# Recognition of a MerR-type helix-turn-helix domain by a nanobody

The target was a MerR-type helix-turn-helix domain from a bacterium of the Terrabacteria group, possibly one part of a larger protein. Its binding site was mostly helical, mixing charged and polar side chains with aliphatic and aromatic ones.

Target sequence: MYIKEVSKLYGVKEETLRYYEKIGMIPPVHRTESGIRDYSKEDLGWVENALCMRRAGMPVSAIAEYVQLTMQGDETLKERLNLLMDQKRNLENERAQLDAMITRISGKIDYFRKKMETRL

Starting nanobody sequence: QVQLQESGGGTVQPGGSLKLSCSAAPEYAPGLQVMGWFRQAPGQEREFVAGILLLSATTYYADSVKGRFTISRDNAMNAVYLQMNSVKAEDTAVYYCAARGFFFPGLKAEDFAYWGQGTQVTVSS

Computed backbone of the complex, before any changes:
Amino acid sequence: MYIKEVSKLYGVKEETLRYYEKIGMIPPVHRTESGIRDYSKEDLGWVENALCMRRAGMPVSAIAEYVQLTMQGDETLKERLNLLMDQKRNLENERAQLDAMITRISGKIDYFRKKMETRL
Amino acid sequence: QVQLQESGGGTVQPGGSLKLSCSAAPEYAPGLQVMGWFRQAPGQEREFVAGILLLSATTYYADSVKGRFTISRDNAMNAVYLQMNSVKAEDTAVYYCAARGFFFPGLKAEDFAYWGQGTQVTVSS
């Protein structure tokens, strides 16, 4: 599958796909004899992996490290687990901050609701 | 914990067709990347049958089922289906739905974190 079709399939610019390969978020993509990118089904799996990890808020450098460790085989399972655990911890911290902000706004809303009730 | 529910198993004659379904609860579906089907015949190891990337609907098949089985997913990306056509006696097995959040370069059973309880498919004349 050529890059233009992959770009349409995922809704991602061609330059973004080239960038992912350049920085190691996906492994080197298969090429034709003339040097044109021809994405195999495995290459598409790696593109989708990179997109899903980005949607999970993972930094570009962490995704690239994850890909490199995966290419080394099962001896790196613990390191890969640690990368994912670090991201989970970061997301849990962000959730706690959002919960605190929601609590502060909810208190303000309750105050105004109560004030409006006493004016009726 | 992601929960997967399979359905559609049963008895089918050789050359017949059967459709299996598997769903994940909607609150877990956004975290899934890959869903698929494995099967286990008595006395054998669990083997890969078919897989799908939920985002692109890109499909993968074991050579033994290629051209006969079709995997698909719904638009909400929380269910997958296995259309089994031209079934053979060798297709008799317990079929397990499996899912995971991130892609690995293999589709081995050990690479999947979430499993259904299995549904029996029996091909008999």
């Amino acid at each position: 599958m050529y890059i233009k079709e992959v770009s349409k399939l995922y809704g991602v610019k061609e330059e973004t796909l080239r960038y992912y390969e350049k920085i190691g978020m996906i492994p080197p993509v298969h090429r034709t004899e003339s040097g044109i990118r021809d994405y195999s089904k495995e290459d598409l799996g790696w593109v989708e992996n990179a997109l899903c990890m980005r949607r999970a808020g993972m930094p570009v450098s962490a995704i690239a490290e994850y890909v490199q460790l995966t290419m080394q085989g099962d001896e790196t399972l613990k390191e890969r687990l640690n990368l994912l655990m670090d991201q989970k911890r970061n997301l849990e911290n962000e959730r706690a901050q959002l919960d605190a902000m929601i609590t502060r706004i909810s208190g303000k809303i309750d105050y105004f609701r109560k004030k409006m009730e006493t004016r009726l | 914990q992601v929960q997967l529910q399979e359905s559609g198993g049963g008895t089918v004659q050789p050359g017949g067709s059967l459709k299996l379904s598997c769903s994940a609860a909607p609150e877990y579906a956004p975290g899934l990347q890959v869903m698929g089907w494995f099967r286990q015949a008595p006395g054998q190891e669990r083997e890969f049958v078919a897989g799908i990337l939920l985002l692109s609907a890109t499909t993968y098949y074991a050579d033994s089922v290629k051209g006969r089985f079709t995997i698909s997913r719904d638009n909400a990306m929380n269910a997958v289906y296995l259309q089994m056509n031209s079934v053979k006696a060798e297709d008799t097995a317990v079929y397990y739905c499996a899912a995971r959040g991130f892609f690995f370069p293999g589709l081995k059973a050990e690479d999947f974190a979430y499993w259904g309880q299995g549904t029996q498919v029996t091909v008999s004349s």

Residues are numbered sequentially along each chain, not by an antibody scheme. All structures and binding effects described here are model predictions, and experiments might show otherwise.

At the outset, the nanobody's CDR2 loop lay around Glu48 of the target, while CDR3 reached target residues including Trp46, Asn49 and Met53. Each variant was made by mutating the template, meaning the best nanobody up to that point, and was compared with it.

## Thr58Ile

The Thr58Ile mutation in CDR2 was expected to enhance affinity. Threonine had only grazed the target's Leu9, Tyr10, Lys41 and Leu44, whereas isoleucine settled against both leucines and the lysine. A larger, wholly nonpolar side chain probably suited this hydrophobic patch better than one bearing a hydroxyl. The variant became the template.

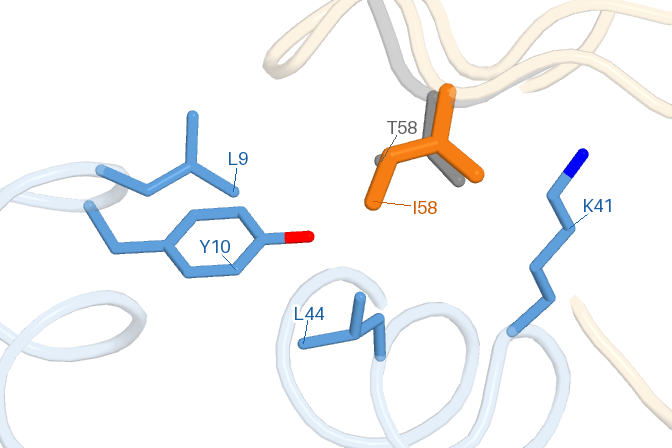
Thr58Ile, with the old side chain in gray, the new one in orange, and target residues Leu9, Tyr10, Lys41 and Leu44 in blue. Only one of the repeated predictions is pictured each time, with dashes for its possible hydrogen bonds; the description keeps to bonds found in a majority of the models.

## Leu55His, Ser56Tyr, Tyr60Thr and Phe104Val

With Leu55His, Ser56Tyr, Tyr60Thr and Phe104Val together, the modelled interface deteriorated severely, and the nanobody could not be placed reliably. In the template, Leu55 lay against the target's Tyr10, Glu48 and Arg55, and Ser56 hydrogen-bonded to Tyr10 and Glu48. A bulky tyrosine may not have fitted where serine did, although no single mutation could be blamed.

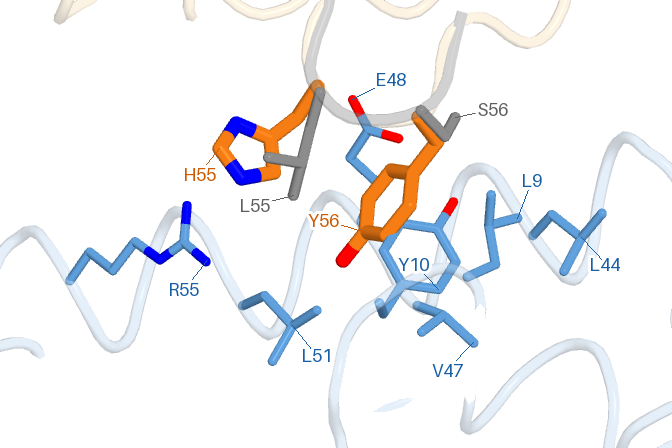
Ser56Tyr and Leu55His laid onto the template's pose, near target residues Tyr10, Glu48, Leu51 and Arg55.

## Tyr60Trp and Leu107Phe

Pairing Tyr60Trp with Leu107Phe was expected to help. Trp60 stayed against the target's Lys41 but gave up the hydrogen bond that tyrosine had made to its backbone. Neither residue at binder position 107 touched the target consistently, while the binder's Pro105 gained contact with Glu42. The broad indole may have covered the lysine's aliphatic stem better, but the two mutations were not tested separately. Both were carried forward.

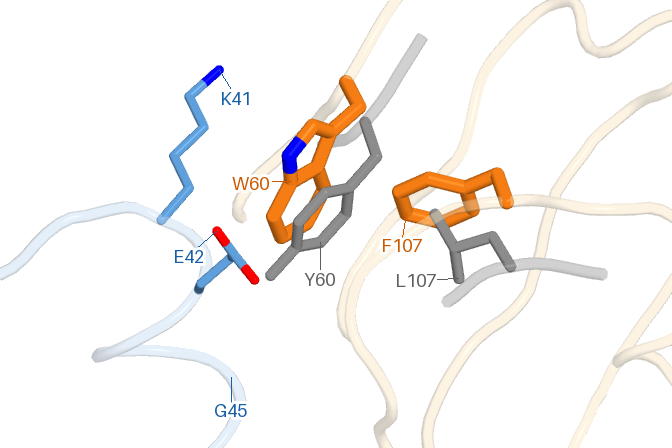
Tyr60Trp and Leu107Phe, shown with target residues Lys41, Glu42 and Gly45.

## Leu55Asn, Ser56Val, Ile58Gln and Pro105Lys

The combination of Leu55Asn, Ser56Val, Ile58Gln and Pro105Lys was expected to reduce affinity sharply. No dependable binding arrangement emerged. Polar groups had replaced nonpolar ones at binder positions 55, 58 and 105, the last of which had rested on the target's Glu42 and Trp46. Valine also lacked the hydroxyl of Ser56. Any of these changes could have contributed.

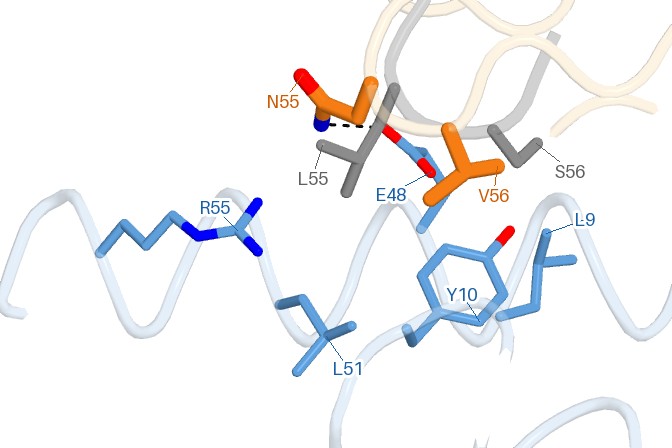
Ser56Val and Leu55Asn beside target residues Leu9, Tyr10, Glu48 and Arg55.

## Phe103Trp

On its own, Phe103Trp in CDR3 left predicted affinity essentially unchanged. Tryptophan kept phenylalanine's contacts with the target's Glu42, Gly45 and Trp46 and added Asn49, while the binder's Leu53 reached Gly45. Either aromatic ring apparently served in this pose, and the template was retained.

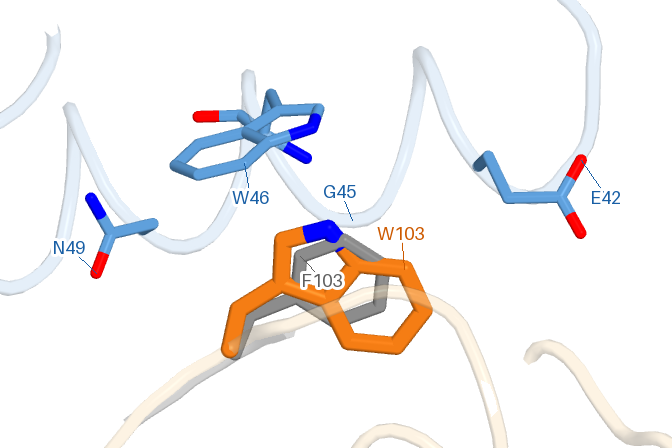
Phe103Trp with target residues Glu42, Gly45, Trp46 and Asn49.

## Gln33Ser and Phe103Trp

When Gln33Ser accompanied Phe103Trp, the modelled interface deteriorated. Trp103 made the same contacts as in the previous variant. In CDR1, however, Gln33 had rested against the target's Cys52, which the shorter serine only brushed, and the binder's Phe104 lost contact with the target's Thr70. Since Phe103Trp alone had been neutral, the serine was the likelier cause.

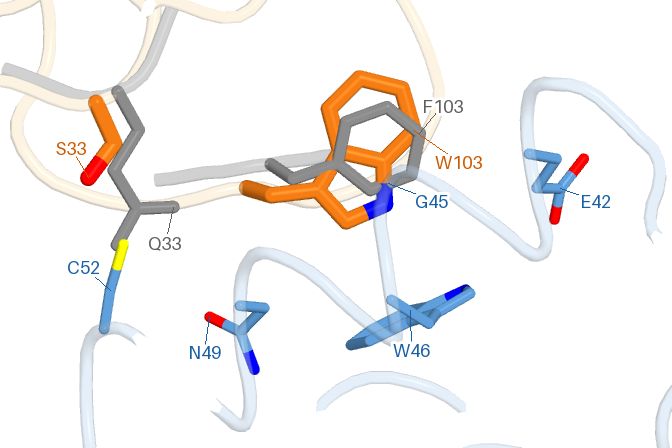
Phe103Trp and Gln33Ser, shown with target residues Gly45, Trp46, Asn49 and Cys52.

## Leu53Lys, Leu55His, Trp60Asn and Phe103Lys

Introducing Leu53Lys, Leu55His, Trp60Asn and Phe103Lys was expected to hurt badly, and left the nanobody's position uncertain. Hydrophobic side chains in both CDR2 and CDR3 had given way to polar or charged ones. Lysines at binder positions 53 and 103 might have seemed natural partners for the target's Glu48 and Glu42, but any attraction apparently failed to offset the lost nonpolar surface.

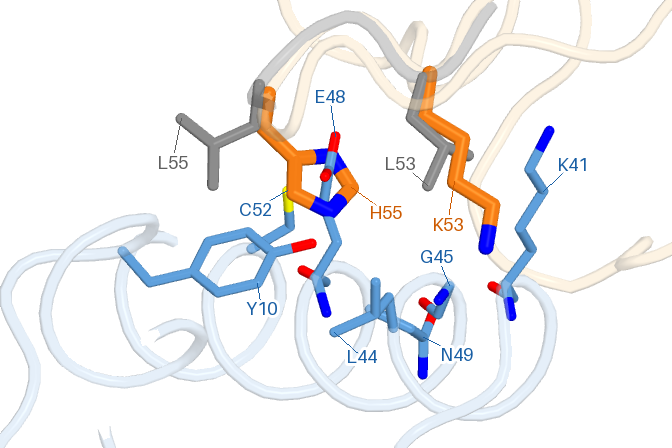
Leu55His and Leu53Lys superimposed on the template's pose, with target residues Tyr10, Leu44, Glu48 and Cys52.

## Leu53Phe

Leu53Phe was expected to reduce affinity. The ring kept leucine's contact with the target's Glu48 and added Gly45, and the binder's Phe102 gained Met53. Elsewhere in CDR3, Phe104 parted from the target's Thr70 and Pro105 from Glu42. The extra bulk may have been accommodated at that loop's expense.

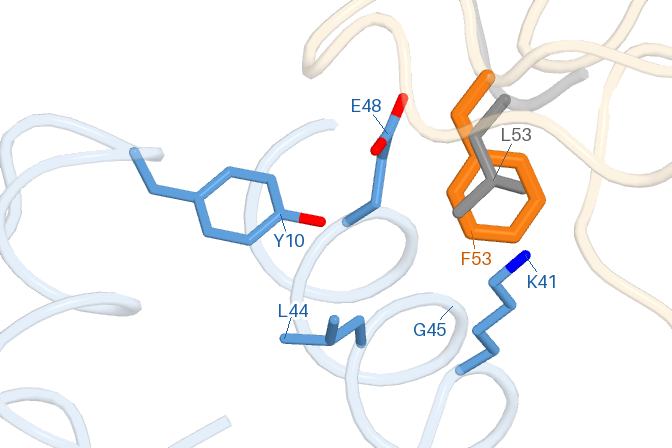
Leu53Phe near target residues Leu44, Gly45 and Glu48.

## Gln33Ser

Tested alone, Gln33Ser was expected to hurt. Contact with the target's Cys52 again became marginal, and the binder's Phe104 again left Thr70. This supported the inference that, in this pose, serine was too short to stand in for glutamine.

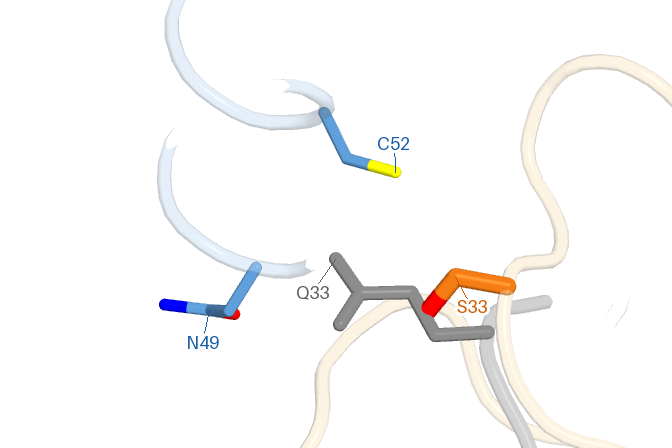
Gln33Ser beside target residues Asn49 and Cys52.

## Phe103Gln

The modelled interface deteriorated greatly with Phe103Gln. Glutamine abandoned the target's Glu42, Gly45 and Trp46 and made only glancing contact with Tyr66. New hydrogen bonds, from the binder's Gln33 to the backbone of Gly45 and from the Phe102 backbone to Tyr66, did not compensate. Together with the neutral tryptophan result, this suggested that position 103 needed a large hydrophobic side chain such as an aromatic ring.

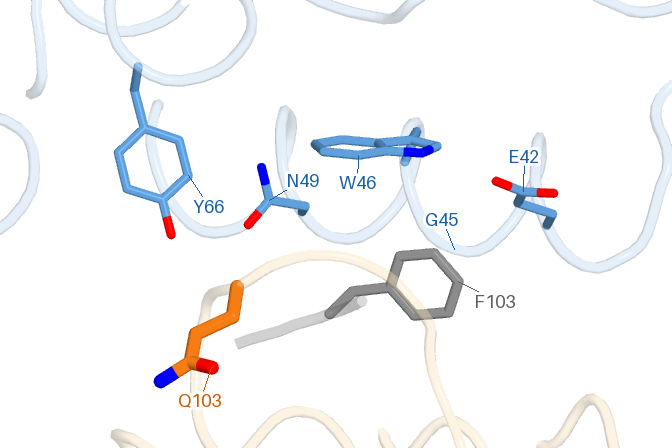
Phe103Gln with target residues Glu42, Gly45, Trp46 and Tyr66.

## Gln33Ser, Val34Met, Leu53Phe and Phe103Trp

Combining Gln33Ser, Val34Met, Leu53Phe and Phe103Trp was expected to enhance affinity. The nanobody shifted on the target. Trp103 left the surface around Trp46 for a hydrophobic cluster formed by the target's Met53, Met58, Tyr66 and Leu84, and its backbone hydrogen-bonded to Tyr66. Ser33 now hydrogen-bonded to the target's Asn49, and Phe53 lay across Leu44, Gly45 and Glu48. The binder's Leu55 traded packing against Glu48 for Cys52, while Ile58 exchanged Lys41 for Leu9 and Tyr10.

Mutations that had been neutral or harmful alone thus appeared to suit a different pose. Position 34 made no lasting target contact as valine or methionine, and Val34Met was never isolated, so its role remained unknown. All four mutations entered the template.

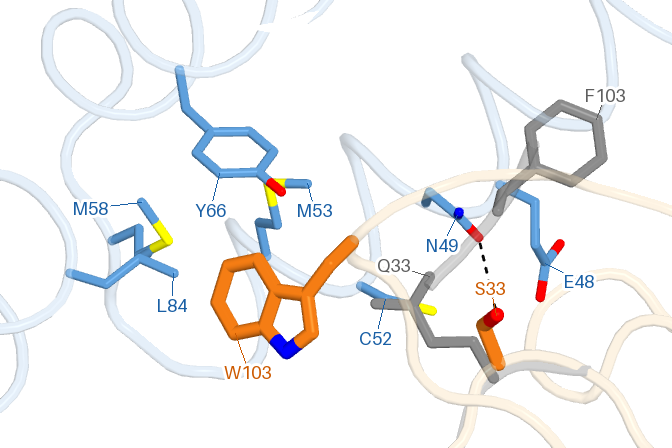
Phe103Trp and Gln33Ser, with the old binder laid onto the new pose, near target residues Asn49, Met53, Met58, Tyr66 and Leu84.

## Leu32Arg, Phe53Gly, Leu55Pro and Ser56Leu

A variant carrying Leu32Arg, Phe53Gly, Leu55Pro and Ser56Leu was expected to reduce affinity drastically. It yielded no trustworthy model of the complex. Glycine removed the ring at binder position 53, proline lacked the backbone NH with which Leu55 could bond to the target's Glu48, and leucine removed the Ser56 hydroxyl. These losses probably mattered more than the change at Leu32, which had only skimmed the target's Cys52.

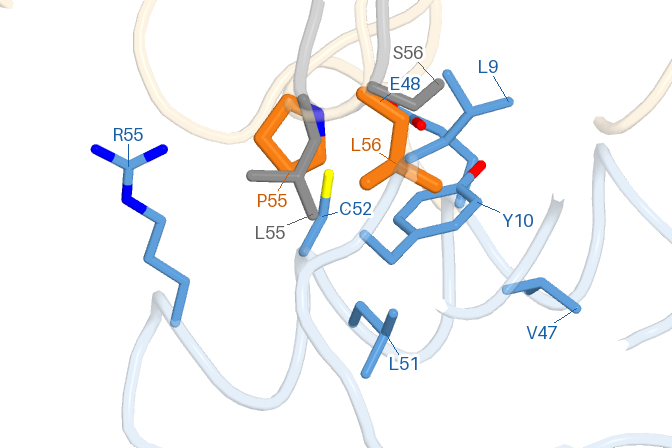
Leu55Pro and Ser56Leu overlaid on the template's pose, with target residues Tyr10, Glu48, Leu51 and Arg55.

## Phe53Tyr, Leu54Met, Phe102Leu and Pro105Leu

Under Phe53Tyr, Leu54Met, Phe102Leu and Pro105Leu, the modelled interface deteriorated markedly. Met54 preserved the backbone hydrogen bond to the target's Glu48, but Tyr53 lost Leu44. Leu102 kept Cys52 and reached Ala56, yet gave up Met53 and both the packing and backbone bond with Asn49. Leu105 kept Trp46 and exchanged Gly45 for Asn49 and Thr70. The binder's Ile58, Trp60 and Phe104 also shed contacts, suggesting that even conservative mutations could jointly loosen the fit.

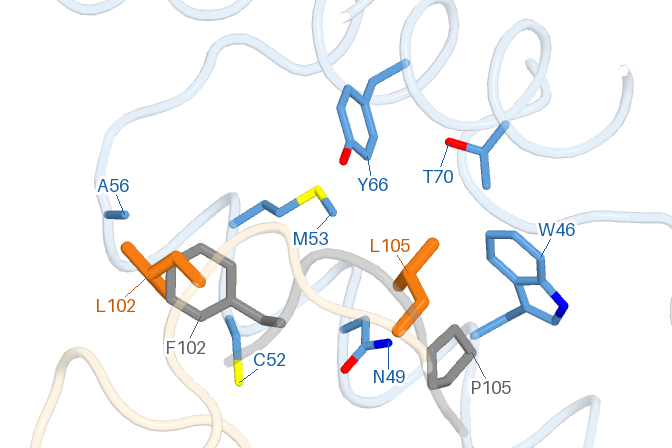
Phe102Leu and Pro105Leu among target residues Trp46, Asn49, Cys52, Met53 and Thr70.

## Leu54Lys, Ser56Met, Ile58Trp and Arg100Gln

Together, Leu54Lys, Ser56Met, Ile58Trp and Arg100Gln were expected to hurt substantially, with no convincing placement of the nanobody. The template's Ser56 had hydrogen-bonded to the target's Tyr10 and Glu48, and Arg100 to Asn49. Methionine could not reproduce serine's bonds, and tryptophan may have been too large for isoleucine's place beside the target's Leu9, Tyr10 and Leu44.

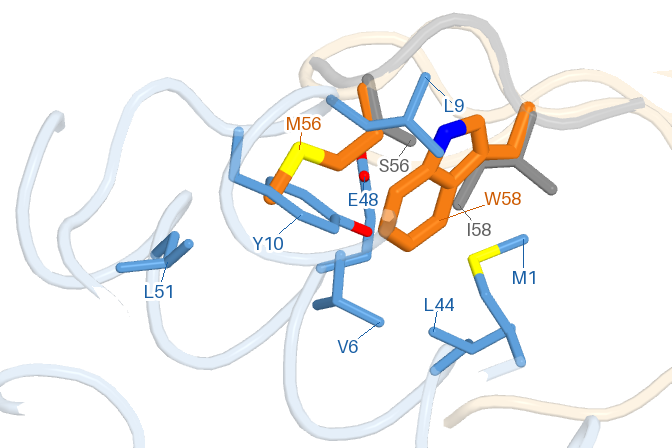
Ile58Trp and Ser56Met placed on the template's pose, near target residues Leu9, Tyr10, Leu44 and Glu48.

## Leu55Tyr, Arg100Gln, Phe102Leu and Trp103Ala

Leu55Tyr, Arg100Gln, Phe102Leu and Trp103Ala were jointly expected to cause a large reduction in affinity. Tyr55 reproduced leucine's contacts with the target's Tyr10, Glu48, Leu51, Cys52 and Arg55, so the damage more plausibly arose in CDR3. There, Gln100 and Leu102 both lost their hydrogen bonds to the target's Asn49, and Ala103 left the cluster around Met53, Met58 and Leu84 unfilled.

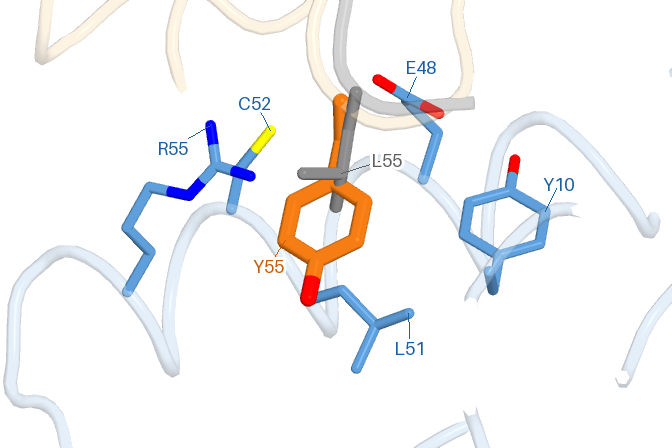
Leu55Tyr with target residues Tyr10, Glu48, Leu51, Cys52 and Arg55.

## The resulting nanobody

The best design carried Gln33Ser, Val34Met, Leu53Phe, Thr58Ile, Tyr60Trp, Phe103Trp and Leu107Phe. Its interface was modelled with confidence and was greatly improved over that of the starting nanobody.

Final sequence: QVQLQESGGGTVQPGGSLKLSCSAAPEYAPGLSMMGWFRQAPGQEREFVAGIFLLSAITWYADSVKGRFTISRDNAMNAVYLQMNSVKAEDTAVYYCAARGFWFPGFKAEDFAYWGQGTQVTVSS

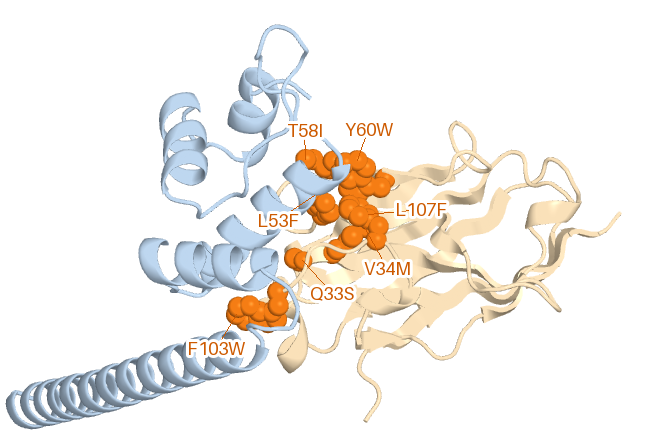
The final complex, with the target in pale blue, the binder in pale orange, and side chains that differ from the start as orange spheres.

## What the predictions favored

The predictions favored hydrogen bonds to two polar target residues, surrounded by hydrophobic packing. Glu48 was held by the backbone of binder residues 54 to 56 and by the small hydroxyl-bearing Ser56, which also bonded to Tyr10. Asn49 was engaged by the binder's Ser33, Arg100 and Phe102 backbone.

In CDR2, the favored arrangement put leucine at 55 against the target's Leu51 and Cys52, isoleucine at 58 beside Leu9 and Leu44, and aromatic rings at 53 and 60 along the helix running from Lys41 to Glu48. In CDR3, it placed Phe102 on the target's Cys52 and Met53, Phe104 and Pro105 on Trp46, and Trp103 against Met53, Met58, Tyr66 and Leu84. Ser33 and Phe53 were favored only within the combination that shifted the pose.

The clearest change to avoid was replacing the ring at binder position 103 with a polar side chain such as glutamine. Variants that enlarged Ser56, made Leu55 polar or removed CDR3's bonds to Asn49 also fared poorly in the models, though always alongside other mutations.